Student: The target is a putative NUDIX hydrolase from Salmondvirus: MKVILTLDEGDGRKPRKQSGVIPYRYNDEGDLEICMIRTKHANNWGLPKGGKEPDLSLEASAIKEAMEEAGLRGVPGKKIAKMEYVKGSTGRLQKVTWFLMQVHEELDNYLEVHQRERRWFSAEDALKKIDRDWKPVLKQAIKKLELGAS

The starting binder is a nanobody: QVQLVESGGGLVQAGGSLRLSCAASGRTSSPRIMGWFRQAPGKERESVAAIILLLDFPHYADSVKGRFTISRDNSKNTVYLQMNSLKPEDTAVYYCAARRGGRGIGEEAYFYWGQGTQVTVSS

Modelled complex:
């Protein structure tokens, strides 16, 4: 499991805990694809994530965000990364725990369907299009999936 | 269809070095993982090294870690295995192999295999 540290300590408050998923599937040719999201008008693609719910585990919170932000259901996988960053709007340090999720269902109606775009990418295109700061998380996910077992 | 051709094998004294090359050719989509396997007399074929081409990320068997280096030529479909500090137990036929990634085809996803090149390390 990889820890990604920022150069910035934030504003000194305790870090806010978040969790998210790397949603993936294999297409009919057996090729790995990654589902990414973005808000309308954003240039960069990201991954579903959100704050830890008080009454849910980090894993369960991440699954909930996948449904709410992307309309995705799937089988949760292993925890593959942690990252830290400072949230620009608040100055507060964030710690995000990332889980793999193999997607087996996409819903057409979900909480943020009108606020977000959802799209499937090849692994190569996903690396090109993802927000620069999240690229290490995606690389870790691809490494785990491409080298195989478990 | 992808064809894999190994080269660089031969006879070398213990402690010596060899560099194997694997050239991939064909019209189909490029493989995502290329690797090296070896089979010594009387033993089963075993993985030696692999590289995830998209990430330029290598992986090695414990028995060769620190002595062997897998790499590739970005401008060519060629993968290399630099073998240093060779030991008699490295004697084997070395095979280049290629696969597409994918969960459902794990290790069995190695669709393409070279003919093999003999490496013999004399004591």
């Amino acid at each position: 499991m990889k820890v990604i540290l920022t150069l910035d300590e934030g504003d000194g408050r305790k870090p806010r805990k978040q969790s998210g998923v790397i949603p993936y599937r294999y297409n009919d040719e057996g090729d790995l694809e990654i589902c990414m999201i973005r808000t309308k008008h954003a240039n960069n693609w990201g991954l579903p994530k959100g704050g830890k719910e008080p009454d849910l585990s980090l894993e369960a919170s991440a699954i909930k965000e996948a449904m709410e932000e992307a309309g995705l259901r799937g089988v949760p996988g292993k925890k593959i990364a942690k990252m830290e960053y400072v949230k620009g709007s608040t100055g507060r340090l964030q710690k995000v725990t990332w889980f793999l999720m193999q997607v087996h269902e996409e819903l057409d109606n979900y909480l943020e369907v009108h606020q977000r775009e959802r799209r499937w990418f090849s692994a190569e295109d996903a690396l090109k299009k993802i927000d620069r700061d999240w690229k290490p998380v995606l690389k870790q996910a691809i490494k785990k999936l491409e080298l195989g077992a478990s | 269809q992808v064809q894999l051709v190994e080269s660089g094998g031969g006879l070398v004294q213990a402690g010596g070095s060899l560099r194997l090359s694997c050239a991939a050719s064909g019209r189909t989509s490029s493989p995502r993982i290329m690797g090296w396997f070896r089979q010594a007399p009387g033993k089963e074929r075993e993985s030696v090294a692999a590289i995830i081409l998209l990430l330029d990320f290598p992986h090695y068997a414990d028995s060769v870690k620190g002595r062997f280096t897998i790499s590739r030529d970005n401008s060519k479909n060629t993968v290399y295995l630099q073998m240093n500090s060779l030991k008699p137990e490295d004697t084997a036929v070395y095979y280049c192999a290629a696969r597409r990634g994918g969960r459902g085809i794990g290790e069995e996803a190695y669709f393409y295999w070279g003919q093999g090149t003999q490496v013999t390390v004399s004591s």

Where do they meet?

Tutor: Every structure and outcome here is computed rather than measured, with a model scoring the interface. Numbering is sequential along each chain, not an antibody scheme.

The site has a helical face and an acidic edge. On the helices, the binder's CDR2 sets L54 against target A123, E124 and L127, and L55 against K139, I142 and K143, while binder I52, F57 and H59 gather around target L147. At the edge, binder R32 in CDR1 and R100 in CDR3 form salt bridges with target D31, on a strand. Binder I33 and R99 both reach target E146.

Student: Binder R103, in CDR3, rests against target Y26. What does R103P do?

Tutor: The score is essentially unchanged, and the starting design stays. Proline still lies against Y26, although binder H59 loses touch with target L147. The arginine's charge seems dispensable here.

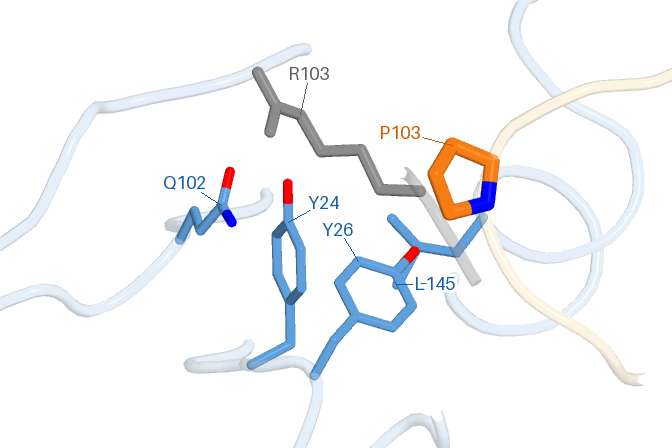
R103P near target Y26 and L145, with the old side chain gray, the new one orange and target residues blue. Here and below, any dashes link polar atoms that lie close in one sampled model; a bond that most other predictions lack is treated as absent in the text.

Student: Binder R32 lies against target D31 and forms a salt bridge with it. How does R32K fare?

Tutor: It underperforms in silico, and the mutant cannot be placed reliably on the target. Lysine keeps the positive charge, so arginine's reach or its broad hydrogen-bonding tip may be what matters.

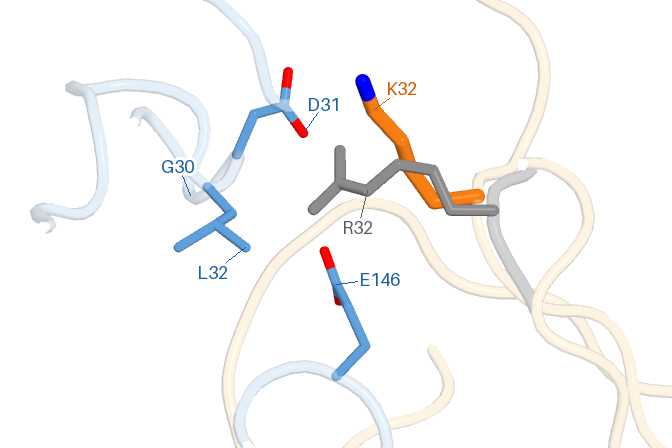
R32K with target G30, D31, L32 and E146.

Student: What about L55Y, where the binder's leucine nestles among target K139, I142 and K143?

Tutor: That is predicted to weaken binding. No dependable binding arrangement emerges. Leucine suits a surface made of isoleucine and lysine stems, and a longer, rigid ring with a polar tip may fit it poorly.

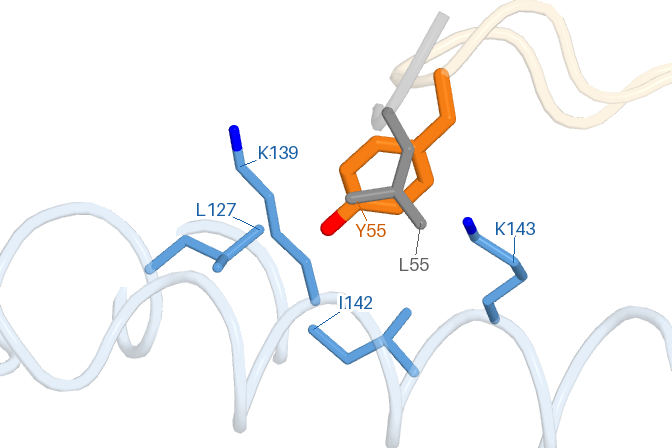
L55Y beside target L127, K139, I142 and K143.

Student: And L55Y together with R103P, changing both that helical contact and the one with target Y26?

Tutor: The pair is inferior to the start by the score, and its placement is uncertain. Given the single mutants, the tyrosine is the likely cause, and the proline does not rescue it.

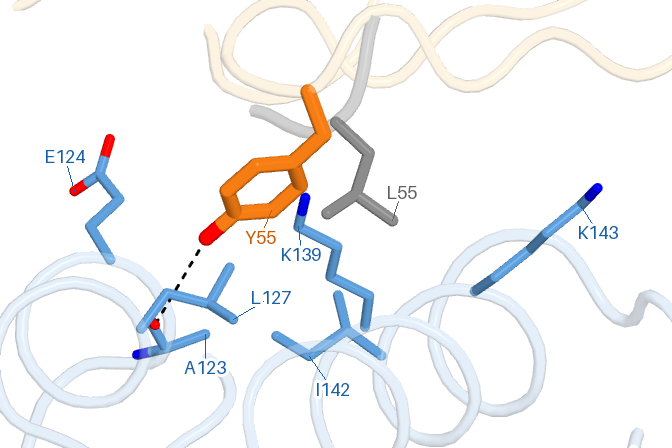
L55Y in the double mutant, with target residues including K139, I142 and K143.

Student: Binder H59 leans on target L147, while binder G102 grazes Y26, G30 and E146. What happens with H59E and G102V?

Tutor: The modelled interaction gets weaker, leaving no trustworthy contacts to read. A carboxylate beside leucine could be unfavorable, or a branched valine could strain CDR3, but this mutant cannot separate the two.

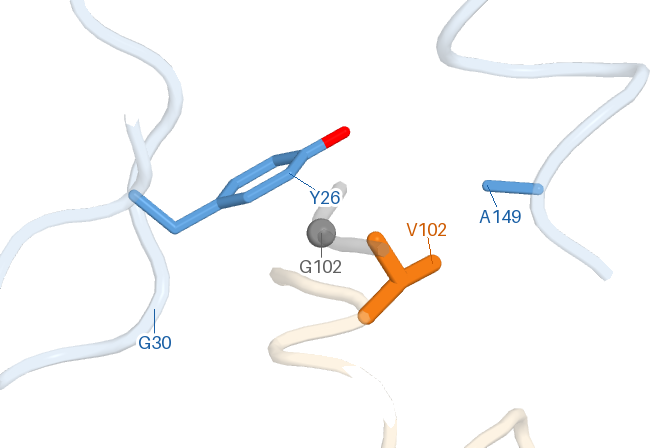
G102V with target Y26, G30 and A149.

Student: In CDR2, binder F57 covers target K143 and L147. What comes of F57I?

Tutor: It is predicted to destabilize the complex. With no reliable structure the reason is tentative, but simply being hydrophobic appears insufficient here. Isoleucine branches close to the backbone and may present an awkward shape.

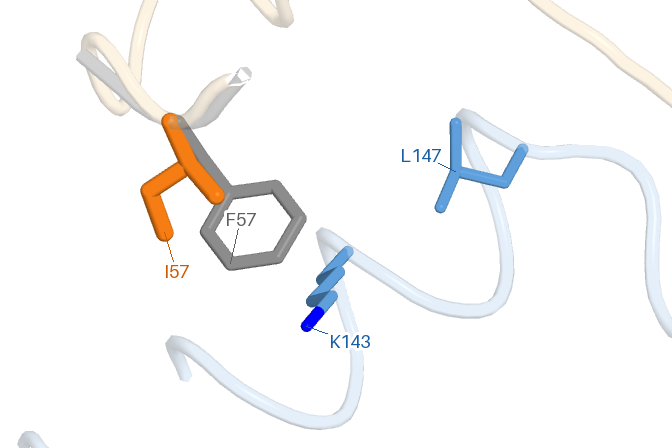
F57I next to target K143 and L147.

Student: Suppose R32M and L54D come together. The binder's arginine pairs with target D31, and its leucine sits on A123, E124 and L127.

Tutor: This mutant underperforms the start in silico and has no well-defined position. Methionine cannot form a salt bridge, and aspartate would bring negative charge to a partly nonpolar patch beside E124. Either could be responsible.

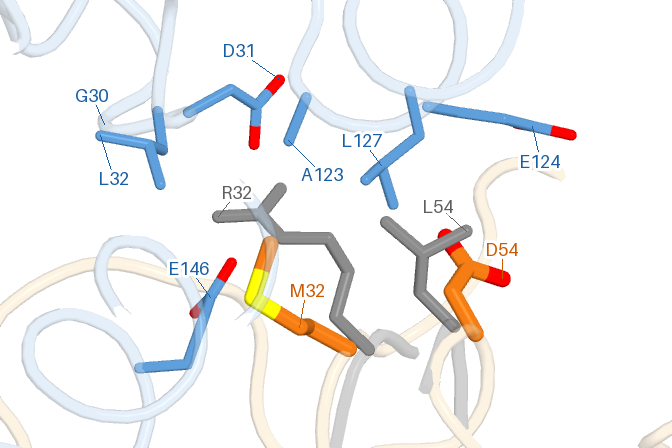
L54D and R32M laid onto the earlier design's pose, with target residues including D31, E124 and L127.

Student: Binder G101, in CDR3, only brushes target G30 and E146. What does G101L give?

Tutor: The modelled interaction gets much stronger, making this the best design so far, and G101L is carried forward. Leucine settles against target G30, and binder G104 gains a backbone-to-backbone hydrogen bond with target E146, though binder H59 leaves L147. Since G30 has no side chain, its exposed backbone plausibly offers a surface for a carbon chain to cover. Replacing glycine may also steady the loop.

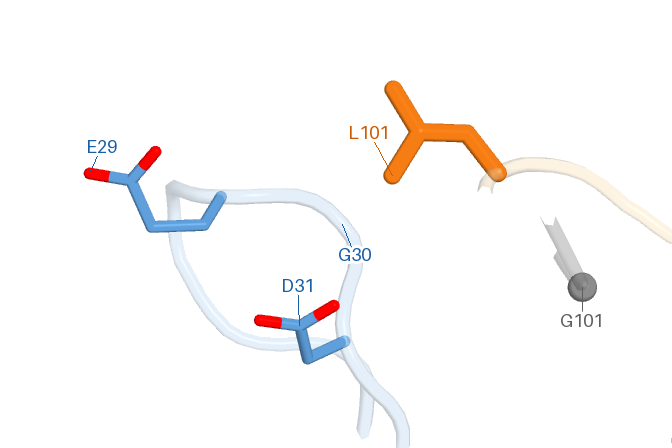
G101L near target E29, G30 and D31, with the old binder laid onto the new pose.

Student: In that design, binder R32 lies against target E146 and makes its salt bridge there. What does R32K do in this setting?

Tutor: It is far inferior by the score, with no credible placement. Lysine now falls short with either acidic partner, which supports the idea that arginine's geometry matters beyond its charge.

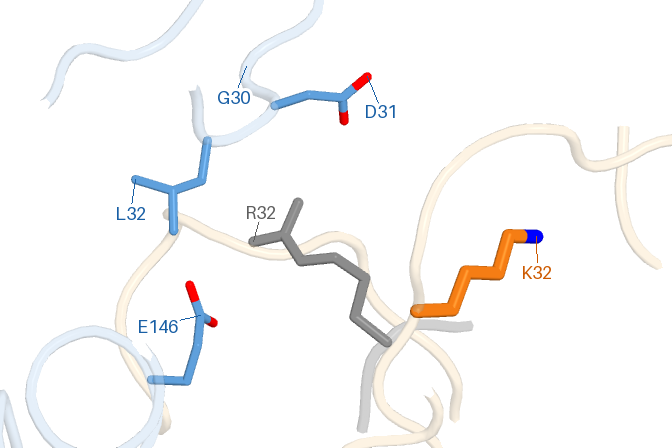
R32K in the G101L design, with target D31 and E146 among the residues drawn.

Student: How about L54Y alone, at the binder's contact with target A123, E124 and L127?

Tutor: Predicted binding weakens sharply. The model cannot settle on how the chains meet, so I can only infer that this helical patch accommodates leucine better than a bulky aromatic ring.

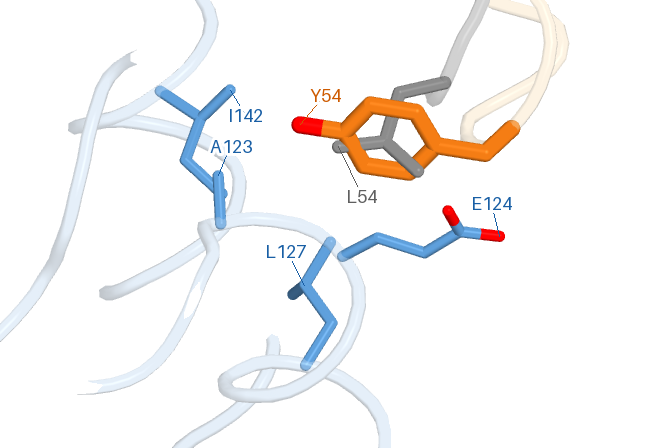
L54Y among target A123, E124, L127 and I142.

Student: Binder G102 now just skims target E146. What is the effect of G102P?

Tutor: It underperforms the best design so far in silico. Proline makes only glancing contact with target Y26. Meanwhile binder L101 comes off target G30, and target E146 loses its salt bridge to binder R99 and its backbone hydrogen bond to G104. Proline's restricted backbone probably reshapes the loop, so even a residue that hardly meets the target can affect its neighbors' contacts.

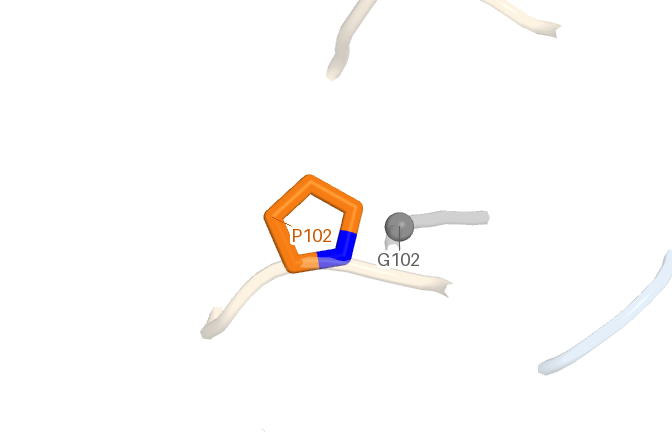
G102P, with no target residue close enough to be drawn.

Student: Binder F57 now rests on target K143, and binder I105, in CDR3, scarcely reaches L147. What about F57D with I105L?

Tutor: Together they are predicted to strengthen binding, and both join G101L in the best design so far. D57 stays against target K143 and adds a salt bridge to it, while L105 fits against target L147. Binder I33 loses its contact with E146.

Aspartate can answer the lysine's charge, which neither phenylalanine nor isoleucine can, and leucine's branching may suit L147 better. Neither mutation is tested alone, so the credit belongs to the pair.

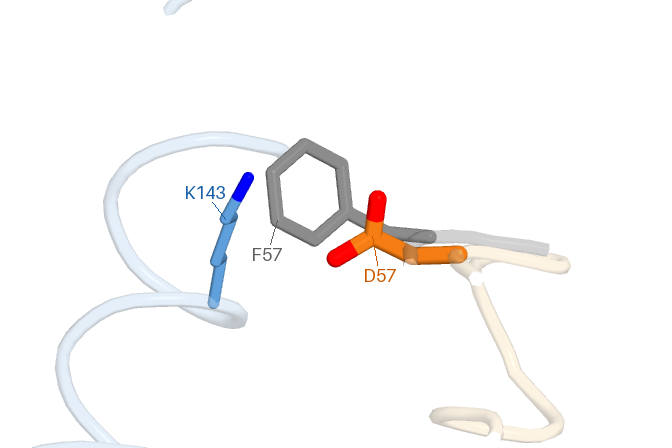
F57D beside target K143.

Student: Binder R32 now forms salt bridges with target D31 and E146. Binder R99 also pairs with E146 and hydrogen-bonds to its backbone. What follows from R32T and R99Y?

Tutor: The result is inferior by the score. T32 still touches E146 and hydrogen-bonds to it, but Y99 finds no lasting contact and the binder shifts. Its L101, R103 and G104 let go of target G30, G148 and E146, respectively. New contacts, from binder H59 to L147, R100 to the G30 backbone and R103 to Y26, evidently do not compensate. Losing positive charge against an acidic surface is a likely cause, though neither mutation can be singled out.

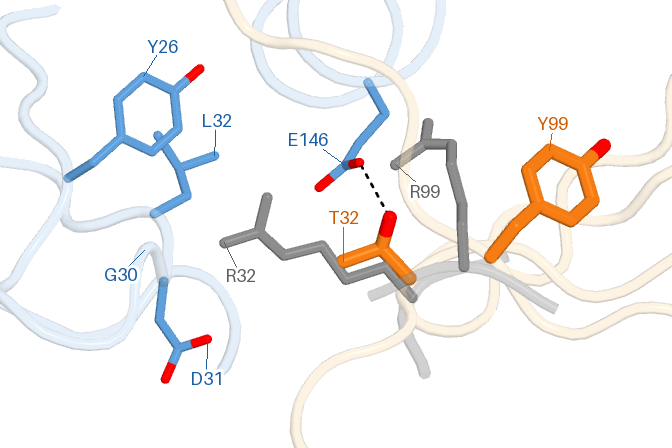
R32T and R99Y with target Y26, G30, D31, L32 and E146.

Student: In the best design so far, binder H59 has only marginal contact with target K143 and L147. What does H59W do?

Tutor: Predicted binding stays about level, so histidine is kept. Tryptophan makes no consistent contact with the target, although binder I33 returns to E146. Extra bulk apparently adds little when it finds nothing to cover.

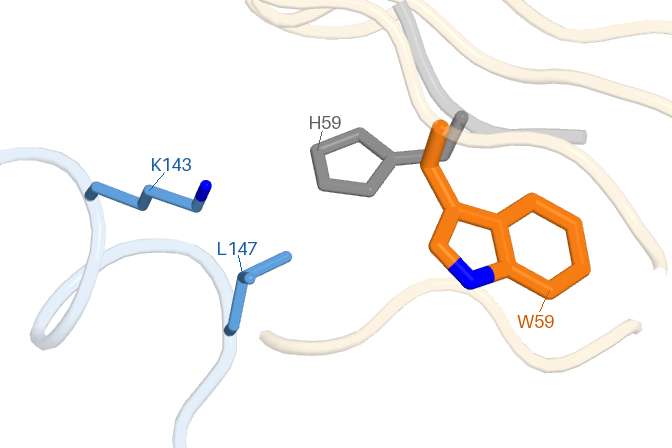
H59W near target K143 and L147.

Student: Binder R100 has a salt bridge with target D31 and a hydrogen bond to the backbone of E29. How does R100N compare?

Tutor: It is predicted to destabilize the complex greatly. Asparagine holds neither interaction, and binder H59 meeting target L147 does not make up for it. A short, neutral side chain probably lacks both the reach and the charge for this acidic edge.

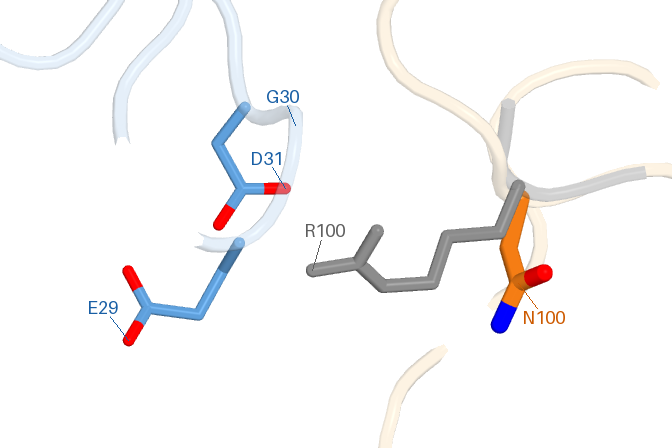
R100N with target E29, G30 and D31.

Student: And L105F, where the binder's leucine sits against target L147?

Tutor: The modelled interaction gets far weaker, and the mutant's position on the target is unresolved. Phenylalanine is also hydrophobic, so size or shape is the likely problem: the ring may crowd the end of the helix.

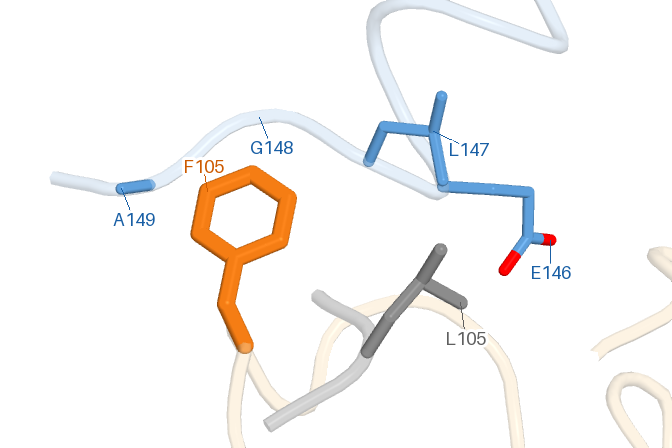
L105F laid onto the earlier design's pose, with target E146, L147, G148 and A149.

Student: Binder L101 covers target G30. What happens with L101K?

Tutor: The two are roughly tied by the score, and leucine stays. Lysine also lies against G30, while binder I33 and H59 pick up target E146 and L147. This suggests that position 101 needs a side chain with some hydrocarbon length, which lysine's stem supplies too.

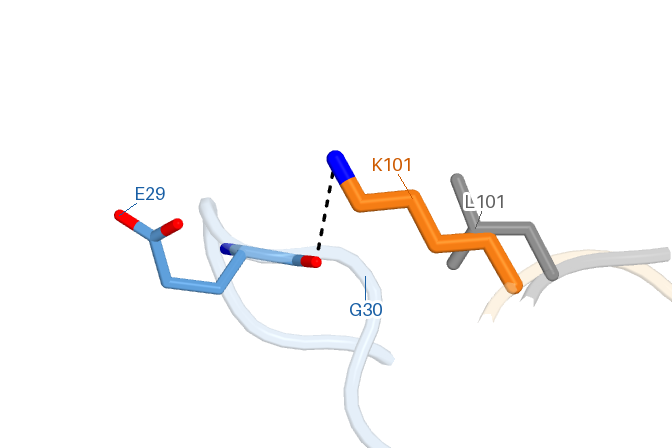
L101K beside target E29 and G30.

Student: Binder Y110, in CDR3, has no persistent contact with the target. What does Y110M do?

Tutor: It outperforms the best design so far in silico and is kept. Methionine has no persistent contact either. Elsewhere, binder H59 gains target L147, binder I52 loses it, and R32 no longer lies closely against E146. These contacts do not explain the gain, though an indirect effect on the loop is possible.

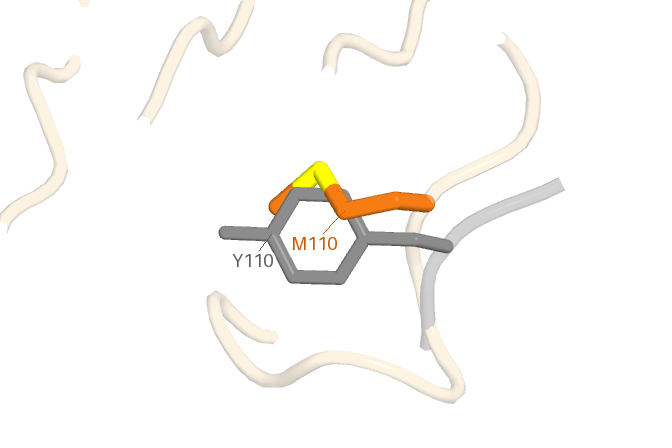
Y110M, with no target residue near enough to appear.

Student: Which design is best overall?

Tutor: The one carrying F57D, G101L, I105L and Y110M: QVQLVESGGGLVQAGGSLRLSCAASGRTSSPRIMGWFRQAPGKERESVAAIILLLDDPHYADSVKGRFTISRDNSKNTVYLQMNSLKPEDTAVYYCAARRLGRGLGEEAMFYWGQGTQVTVSS

It is far superior to the start by the score, and its interface is predicted with confidence.

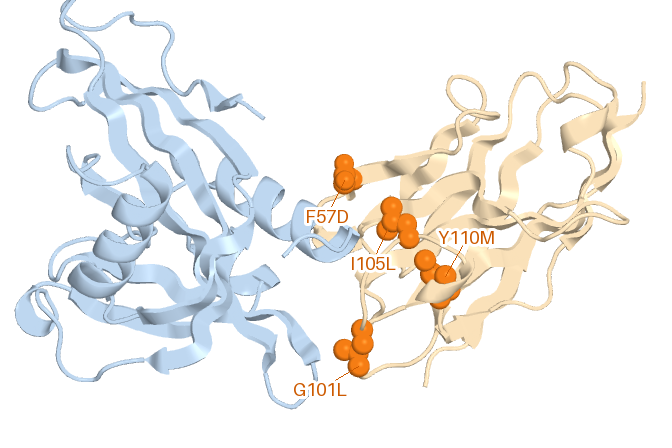
The whole final complex, with the target pale blue, the binder pale orange and side chains that differ from the start as orange spheres.

Student: So what does this target want from a binder?

Tutor: On the helices, the predictions favor moderately sized aliphatic side chains: binder L54 against target A123, E124 and L127, and L55 against K139, I142 and K143. They also favor, as a pair, an acidic D57 facing target K143 and L105 on L147.

Around target D31 and E146 they favor arginines. The evidence is clearest for binder R32 and R100, while R99 is changed only alongside another mutation. In CDR3, they favor leucine or lysine at 101 to cover target G30, and a loop shape that lets binder G104 hydrogen-bond to the E146 backbone. Methionine is preferred to tyrosine at 110, for unclear reasons.

The changes to avoid, by these predictions, are tyrosine at binder 54 or 55, phenylalanine at 105, isoleucine at 57, proline at 102, asparagine at 100, and even the seemingly conservative lysine at 32.